Shaping a nanobody against a biotin/lipoyl-binding carrier protein

The target is a biotin/lipoyl-binding carrier protein from Micrococcaceae, possibly a single domain of it. Its sequence is MAETIAADMGANVWKILVAPGDKVEEDDVFMILEAMKMEIPVTAEDSGTVLSIDVAEGDVVAPGQALIQFESE

The binder is a 120-residue nanobody, which starts as QVKLQQSGGGLVQPGGSLRLSCAASESISGKNLMGWYRQAPGNQRELVATIADSGRTYYADSVKGRFTISRDNAKNTVYLQMNNLEPGDTAVYYCNLYVRGWDGVSTFYWGQGTQVTVSS

Co-folded model of the target and the binder:
Amino acid sequence: MAETIAADMGANVWKILVAPGDKVEEDDVFMILEAMKMEIPVTAEDSGTVLSIDVAEGDVVAPGQALIQFESE
Amino acid sequence: QVKLQQSGGGLVQPGGSLRLSCAASESISGKNLMGWYRQAPGNQRELVATIADSGRTYYADSVKGRFTISRDNAKNTVYLQMNNLEPGDTAVYYCNLYVRGWDGVSTFYWGQGTQVTVSS
């Protein structure tokens, strides 16, 4: 099932830890965002496969902005 | 409100080891992430390690291979075993709990901080 992983809040994209085609398990970290002087991990809710990454390190994102297209199992 | 009570920390020589503990005041239901951040003077708070309720872990590159995070869900407690400590590990270490609510609202809880000092 394809789904969009979106930012919960305004943030900077600090580190992207996955690539398109990567298989992940529940609770794996996709990326680290930086907001309000803290580093916030974005994690997988389900096992699946990364389809695409919609952002780059250094980008500023808004609440609701797409980060990753993900195919959950 | 969940309260996080930290213990451990202190002064250690380079190459030494310390173990930090952080206990939550109540059971945490639902998906959650416990972890450790650290802050040296003049720096922002950086993520050190996390462990999910499932046991899945993440480590910052700067501590990988030296630090081990673990949790005991029955005791609502997270631990950080720090080995081969270096002066650059000197910081205040903060326990963190990140809970994703049923309505998609996320909540962060912080411990009070504990000083770790690595000096010869």
């Amino acid at each position: 099932m394809a789904e969009t992983i979106a930012a919960d809040m305004g943030a900077n994209v600090w580190k992207i830890l996955v690539a398109p085609g990567d298989k992940v398990e529940e609770d794996d970290v996709f990326m680290i965002l930086e907001a309000m002087k803290m580093e916030i991990p974005v994690t997988a809710e389900d096992s699946g496969t990364v389809l695409s990454i919609d952002v780059a390190e250094g980008d500023v994102v808004a609440p609701g902005q797409a980060l990753i297209q993900f195919e959950s199992e | 409100q969940v309260k996080l009570q930290q213990s451990g920390g202190g002064l250690v020589q380079p190459g030494g080891s310390l173990r930090l503990s952080c206990a939550a005041s109540e059971s945490i239901s639902g998906k959650n992430l416990m972890g450790w951040y650290r802050q040296a003077p003049g720096n922002q708070r950086e993520l050190v390690a996390t462990i999910a309720d499932s046991g899945r872990t993440y480590y910052a590159d700067s501590v990988k291979g030296r630090f081990t995070i673990s949790r005991d869900n029955a005791k609502n407690t997270v631990y950080l075993q720090m080995n081969n400590l270096e002066p650059g590990d000197t910081a205040v270490y903060y326990c963190n709990l990140y809970v994703r609510g049923w309505d998609g609202v996320s909540t962060f809880y912080w411990g009070q901080g504990t000083q770790v000092t690595v000096s010869s």

The target's site spans strand residues I32, E34, M38, E39, I40, P41 and T43, and loop residues L17, E25, E26, D27, D28, V29, K37, A44 and E45. It is strongly acidic, with hydrophobic side chains among the charges.

All structures and outcomes here come from computation, not experiment. Numbering is sequential along each chain, not by an antibody scheme. Substitutions are always in the binder, and each design is built on and compared with the reference, the best design so far.

Binder L33, in CDR1, rests against target P41. Would an L33Y variant lose grip on the target?

Result: No, its predicted grip tightens, and it becomes the reference. Y33 packs against and hydrogen-bonds to target D27 and T43, probably because its ring carries a hydroxyl to polar groups that leucine cannot bond with. Binder R45 and E46 also gain contact with target E39, and R100 with target T43, while R56 stops packing on target D28.

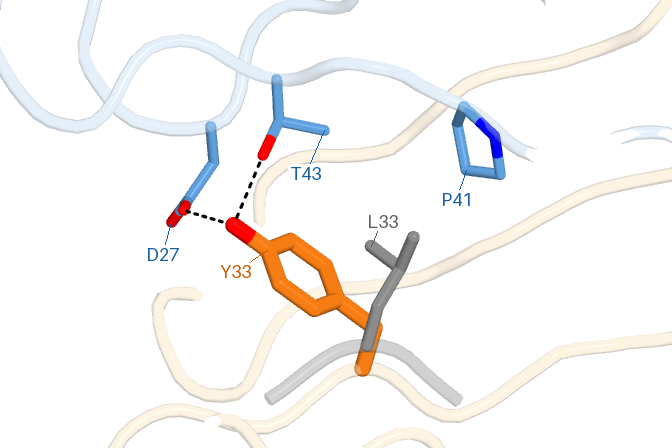
L33Y beside target D27, P41 and T43, with the old side chain gray, the new one orange and target residues blue, as in all close-ups. These views use one predicted model apiece and draw its polar contacts as dashes; the description keeps to bonds found in a majority of the models.

Binder Y58, in CDR2, covers target L17, V29 and I32. R100, in CDR3, bonds to target T43 and forms a salt bridge with E45. How do Y58E and R100Y together affect the favourability of binding?

Result: Predicted favourability falls sharply, and no reliable pose emerges. Putting a charge on a hydrophobic patch and removing a salt bridge could each be costly.

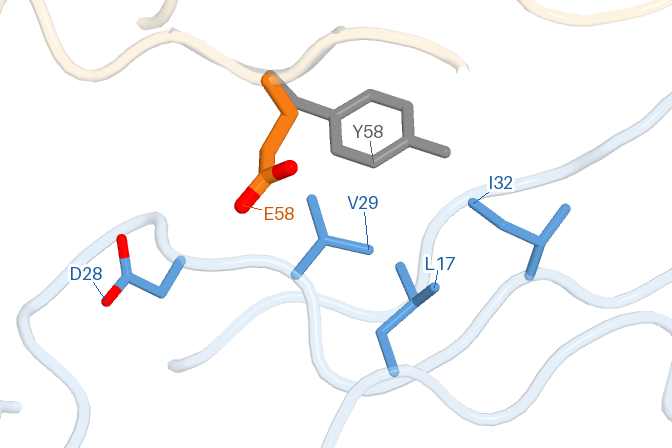
Y58E laid onto the reference pose, with target L17, D28, V29 and I32.

Binder Y33 holds target D27 and T43, while R56, in CDR2, packs against target E25 and D27 and pairs its charge with E25 and D28. What is the binding consequence of Y33H with R56K?

Result: Reduced binding is predicted, with the pose uncertain. Histidine is shorter than tyrosine, and lysine lacks arginine's broad bonding group, so either may serve the acidic loop less well.

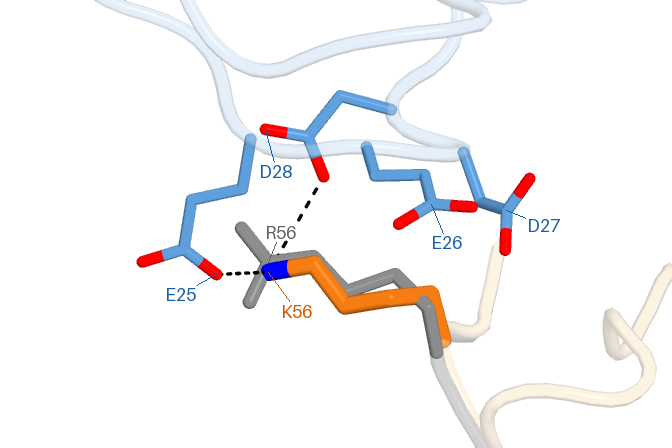
R56K beside target E25, E26, D27 and D28.

Binder F108, in CDR3, lies against target M38. What does F108L do to affinity when joined by Y33W, which replaces the partner of target D27 and T43?

Result: Predicted affinity drops greatly, and the binder has no dependable placement. Tryptophan lacks the hydroxyl and leucine offers methionine less surface, but their effects cannot be separated.

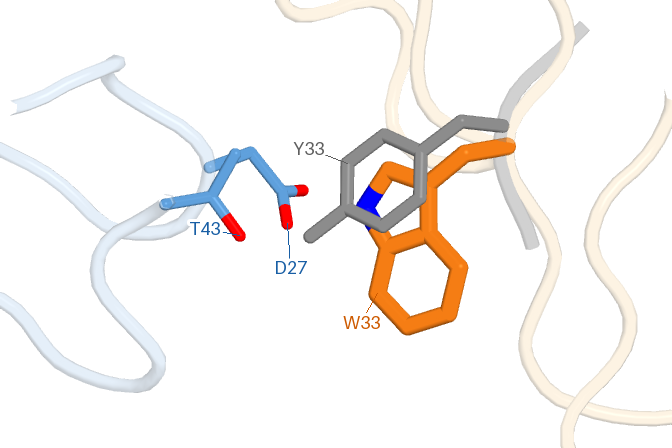
Y33W laid onto the reference pose, with target D27 and T43.

Could Y33L with F108N, changing the same contacts with target D27, T43 and M38, weaken the interaction?

Result: Yes, it is predicted to be far weaker, with no trustworthy pose. Leucine cannot make the tyrosine's hydrogen bonds, and polar asparagine is probably a poor neighbour for methionine.

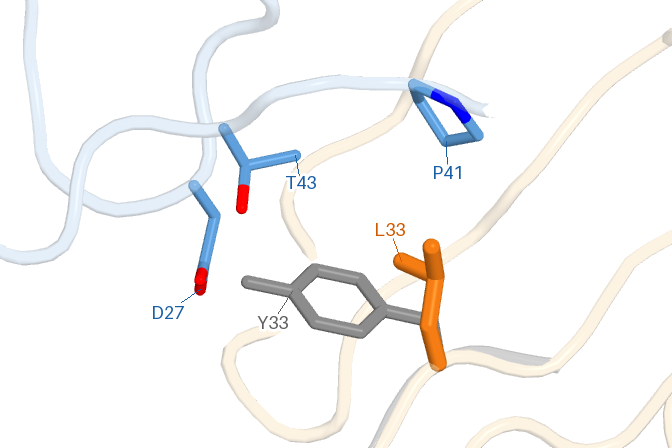
Y33L laid onto the reference pose, with target D27, P41 and T43.

Would the binder lose grip with Y33P and F108N, again replacing the rings that meet target D27, T43 and M38?

Result: Yes, its modelled grip loosens greatly and the pose is unresolved. Proline also lacks a hydroxyl and may strain the backbone, on top of any cost from asparagine.

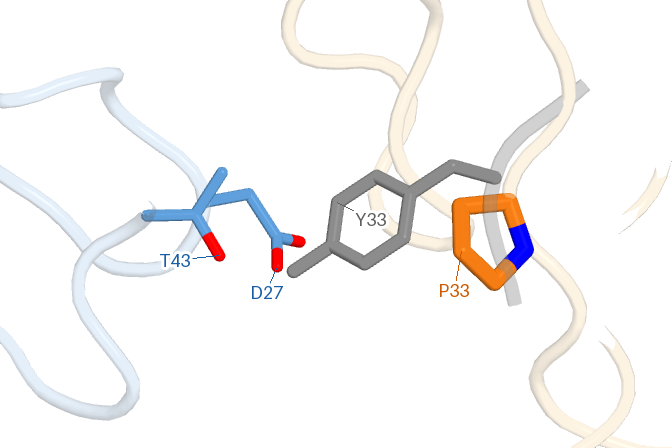
Y33P laid onto the reference pose, with target D27 and T43.

Binder Y33 meets target D27 and T43, and Y58 meets target L17, V29 and I32. How does favourability respond to Y33R with Y58E?

Result: It goes down steeply in the prediction, leaving no clear pose. Arginine might suit D27, but any benefit could be masked by glutamate facing hydrophobic residues on an acidic target.

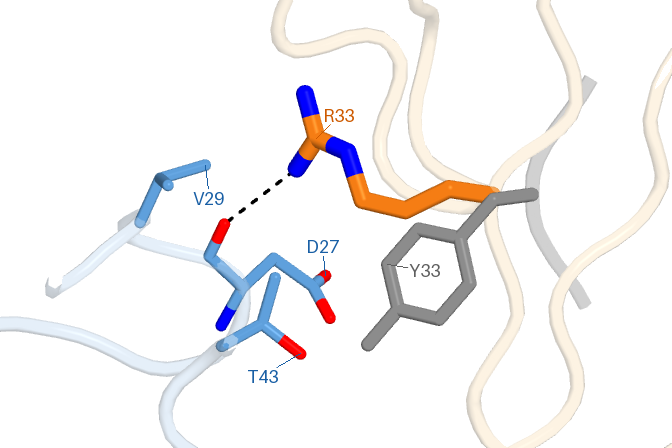
Y33R beside target D27, V29 and T43.

Binder R56 forms salt bridges with target E25 and D28, and R100 with target E45. What follows for binding from R56Y with R100Y?

Result: Greatly reduced binding is predicted, without a settled pose. Losing two positive charges opposite acidic loops is a plausible cause.

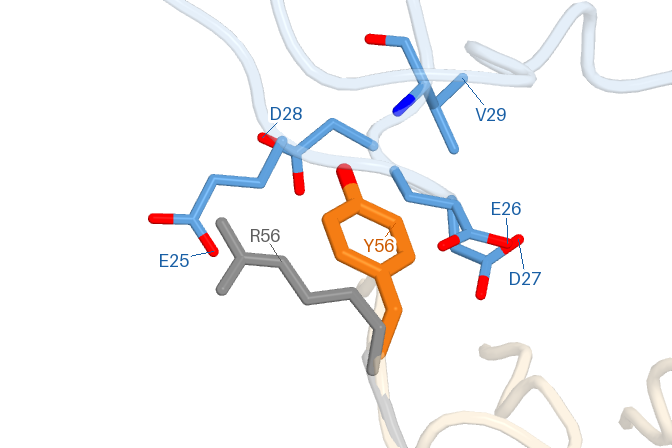
R56Y laid onto the reference pose, with target E25, E26, D27, D28 and V29.

Binder Y98, in CDR3, makes no lasting target contact, and F108 touches target M38. What do Y98Q and F108W do to affinity?

Result: They raise predicted affinity greatly, and both enter the reference. W108 lies against target M38 and I40, suggesting that its larger ring covers this hydrophobic surface better. Q98 makes no lasting contact either, though it may act indirectly, so neither substitution earns sole credit. Binder R100 loses its bond to target T43.

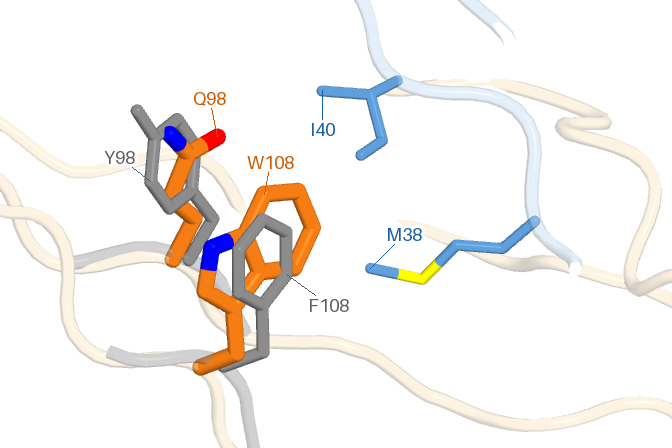
F108W and Y98Q, with target M38 and I40.

Binder S54, in CDR2, hydrogen-bonds to target D27. Could S54T weaken the interaction?

Result: Unlikely; predicted strength stays similar, and the reference keeps serine. T54 makes the same bond, and its extra methyl appears to matter little.

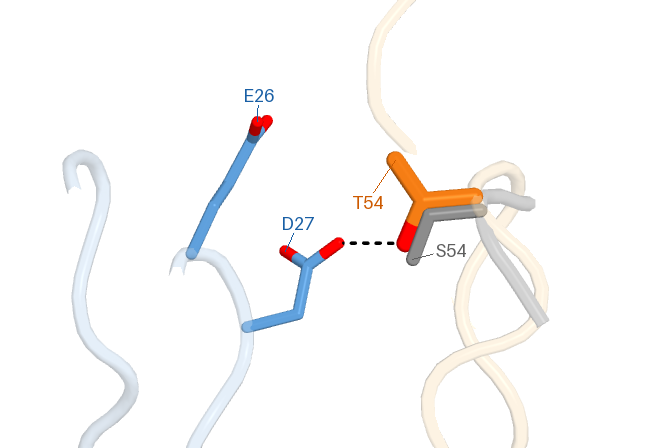
S54T beside target E26 and D27.

Binder R100 pairs with target E45, while S106, also in CDR3, has no stable contact. Would R100K with S106W cost the binder grip?

Result: No, its predicted grip tightens, and this becomes the reference. K100 keeps the salt bridge, and W106 only grazes target E45. These contacts do not readily explain the gain or show which substitution supplies it.

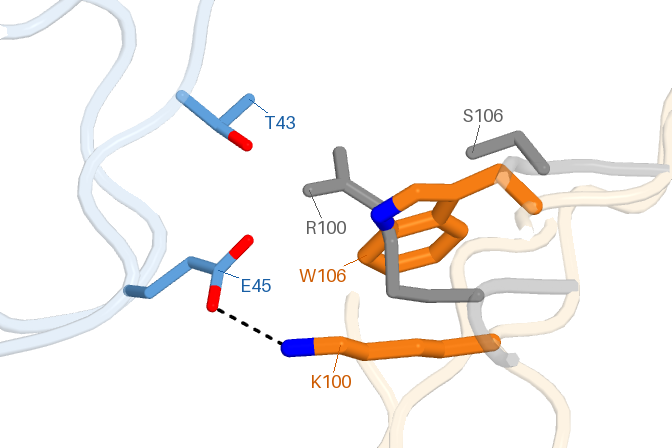
R100K and S106W, with target T43 and E45.

Binder Y58 sits on target L17, V29 and I32. How is favourability affected by Y58R alone?

Result: The computed favourability goes down sharply, and the pose becomes unreliable. Despite the target's acidity, this patch seems to want tyrosine's ring more than a positive charge.

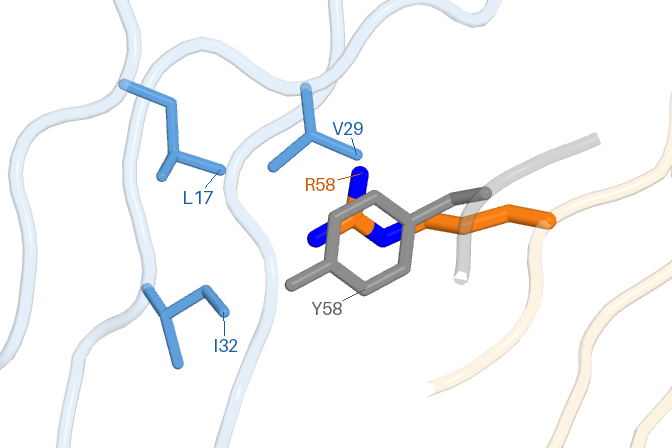
Y58R beside target L17, V29 and I32.

Binder S54 bonds to target D27, and Y58 covers the same hydrophobic patch. What is the consequence of S54P with Y58W?

Result: Much weaker binding is expected, with no convincing pose. Proline removes a hydroxyl and constrains the loop, while tryptophan may be too bulky. Either could be responsible.

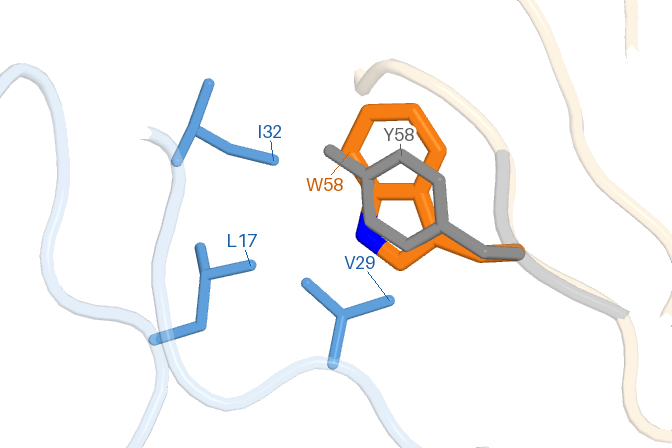
Y58W laid onto the reference pose, with target L17, V29 and I32.

Binder G104, in CDR3, has no steady contact with the target. What does G104H do to affinity?

Result: Nothing meaningful; predicted affinity holds steady and glycine is kept. H104 finds no lasting partner either, which probably explains the lack of effect.

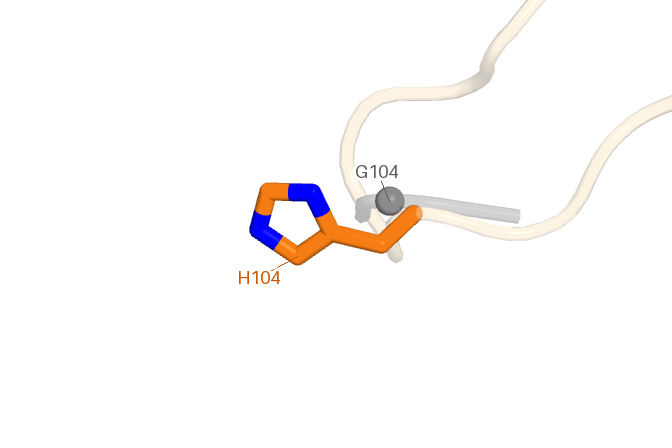
G104H, with no target residue close enough to be drawn.

Binder Y33 engages target D27 and T43, and A52, in CDR2, packs against D27. Could Y33L with A52S weaken the interaction?

Result: Yes, the predicted weakening is large. L33 merely brushes target P41. S52 adds a hydrogen bond to D27, and binder D61 gains a salt bridge with target K15, while R45 stops packing on target M38. The new bonds apparently cannot make up for the tyrosine.

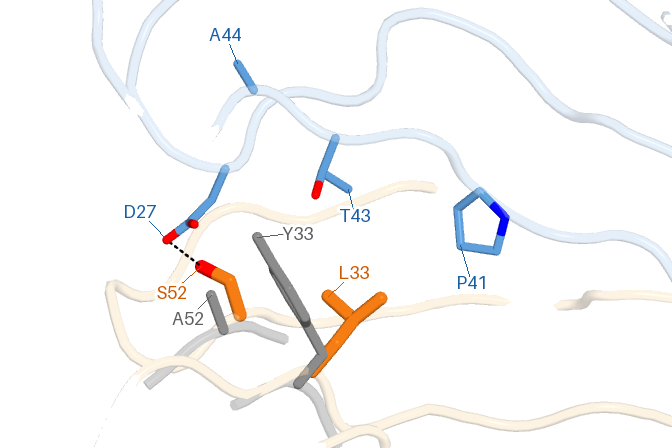
Y33L and A52S, with target D27, P41, T43 and A44.

Would Y33L on its own, replacing the residue bonded to target D27 and T43, loosen the grip?

Result: Yes, the modelled grip loosens greatly. L33 again hardly reaches target P41, and the contacts with D27 and T43 are gone. This isolates the value of Y33 and suggests that its loss is enough to explain the preceding design.

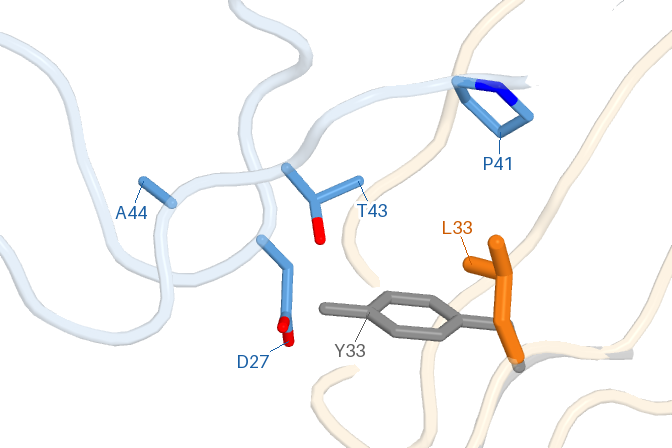
Y33L beside target D27, P41, T43 and A44.

Binder Y58 spans target L17, V29 and I32, and W106 lightly touches target E45. How do Y58L and W106R affect favourability?

Result: It is predicted to fall a long way. L58 keeps only target V29, while R106 hydrogen-bonds to target T43 and binder K31 gains packing on target D27. Reduced cover of the hydrophobic patch is a likely cause, though removing W106 may contribute.

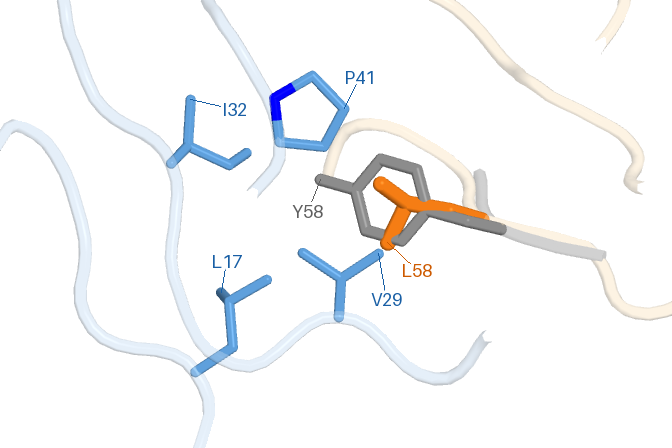
Y58L beside target L17, V29, I32 and P41.

The best design overall carries L33Y, Y98Q, R100K, S106W and F108W. It is predicted to bind far better than the start, with moderate confidence in its interface. Its sequence is QVKLQQSGGGLVQPGGSLRLSCAASESISGKNYMGWYRQAPGNQRELVATIADSGRTYYADSVKGRFTISRDNAKNTVYLQMNNLEPGDTAVYYCNLQVKGWDGVWTWYWGQGTQVTVSS

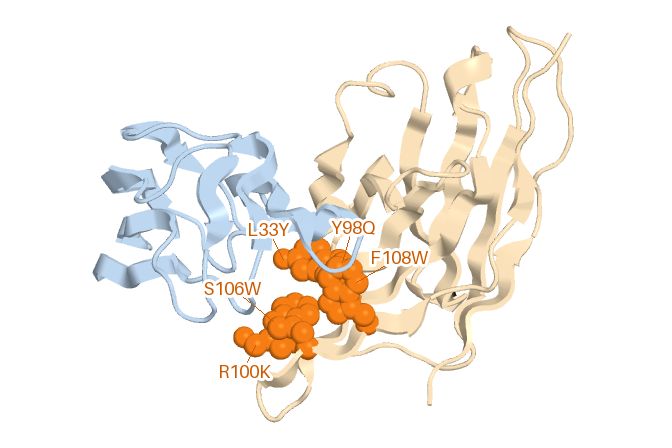
The final complex, with the target pale blue, the binder pale orange and side chains that differ from the start as orange spheres.

What does this target want from a binder? The predictions favor tyrosine at binder position 33, bonding to target D27 and T43, and at 58, covering target L17, V29 and I32. They favor a large aromatic at 108 against target M38 and I40, with tryptophan succeeding alongside Q98.

They also favor positive charges facing the acidic loops: binder R56 toward target E25 and D28, and K100, introduced with W106, toward target E45. Serine or threonine serves at 54, bonding to target D27. Binder K31 pairs with target E26 and D27, and framework residues Y37, Q44 to L47 and W110 hold target E34 and K37 to P41, though none of these binder positions is varied.

The clearest things to avoid are leucine at 33 and arginine at 58. Other replacements of those tyrosines, smaller residues at 108 and loss of the charges at 56 and 100 also fare poorly in the predictions, but only in paired substitutions, so their separate costs remain uncertain.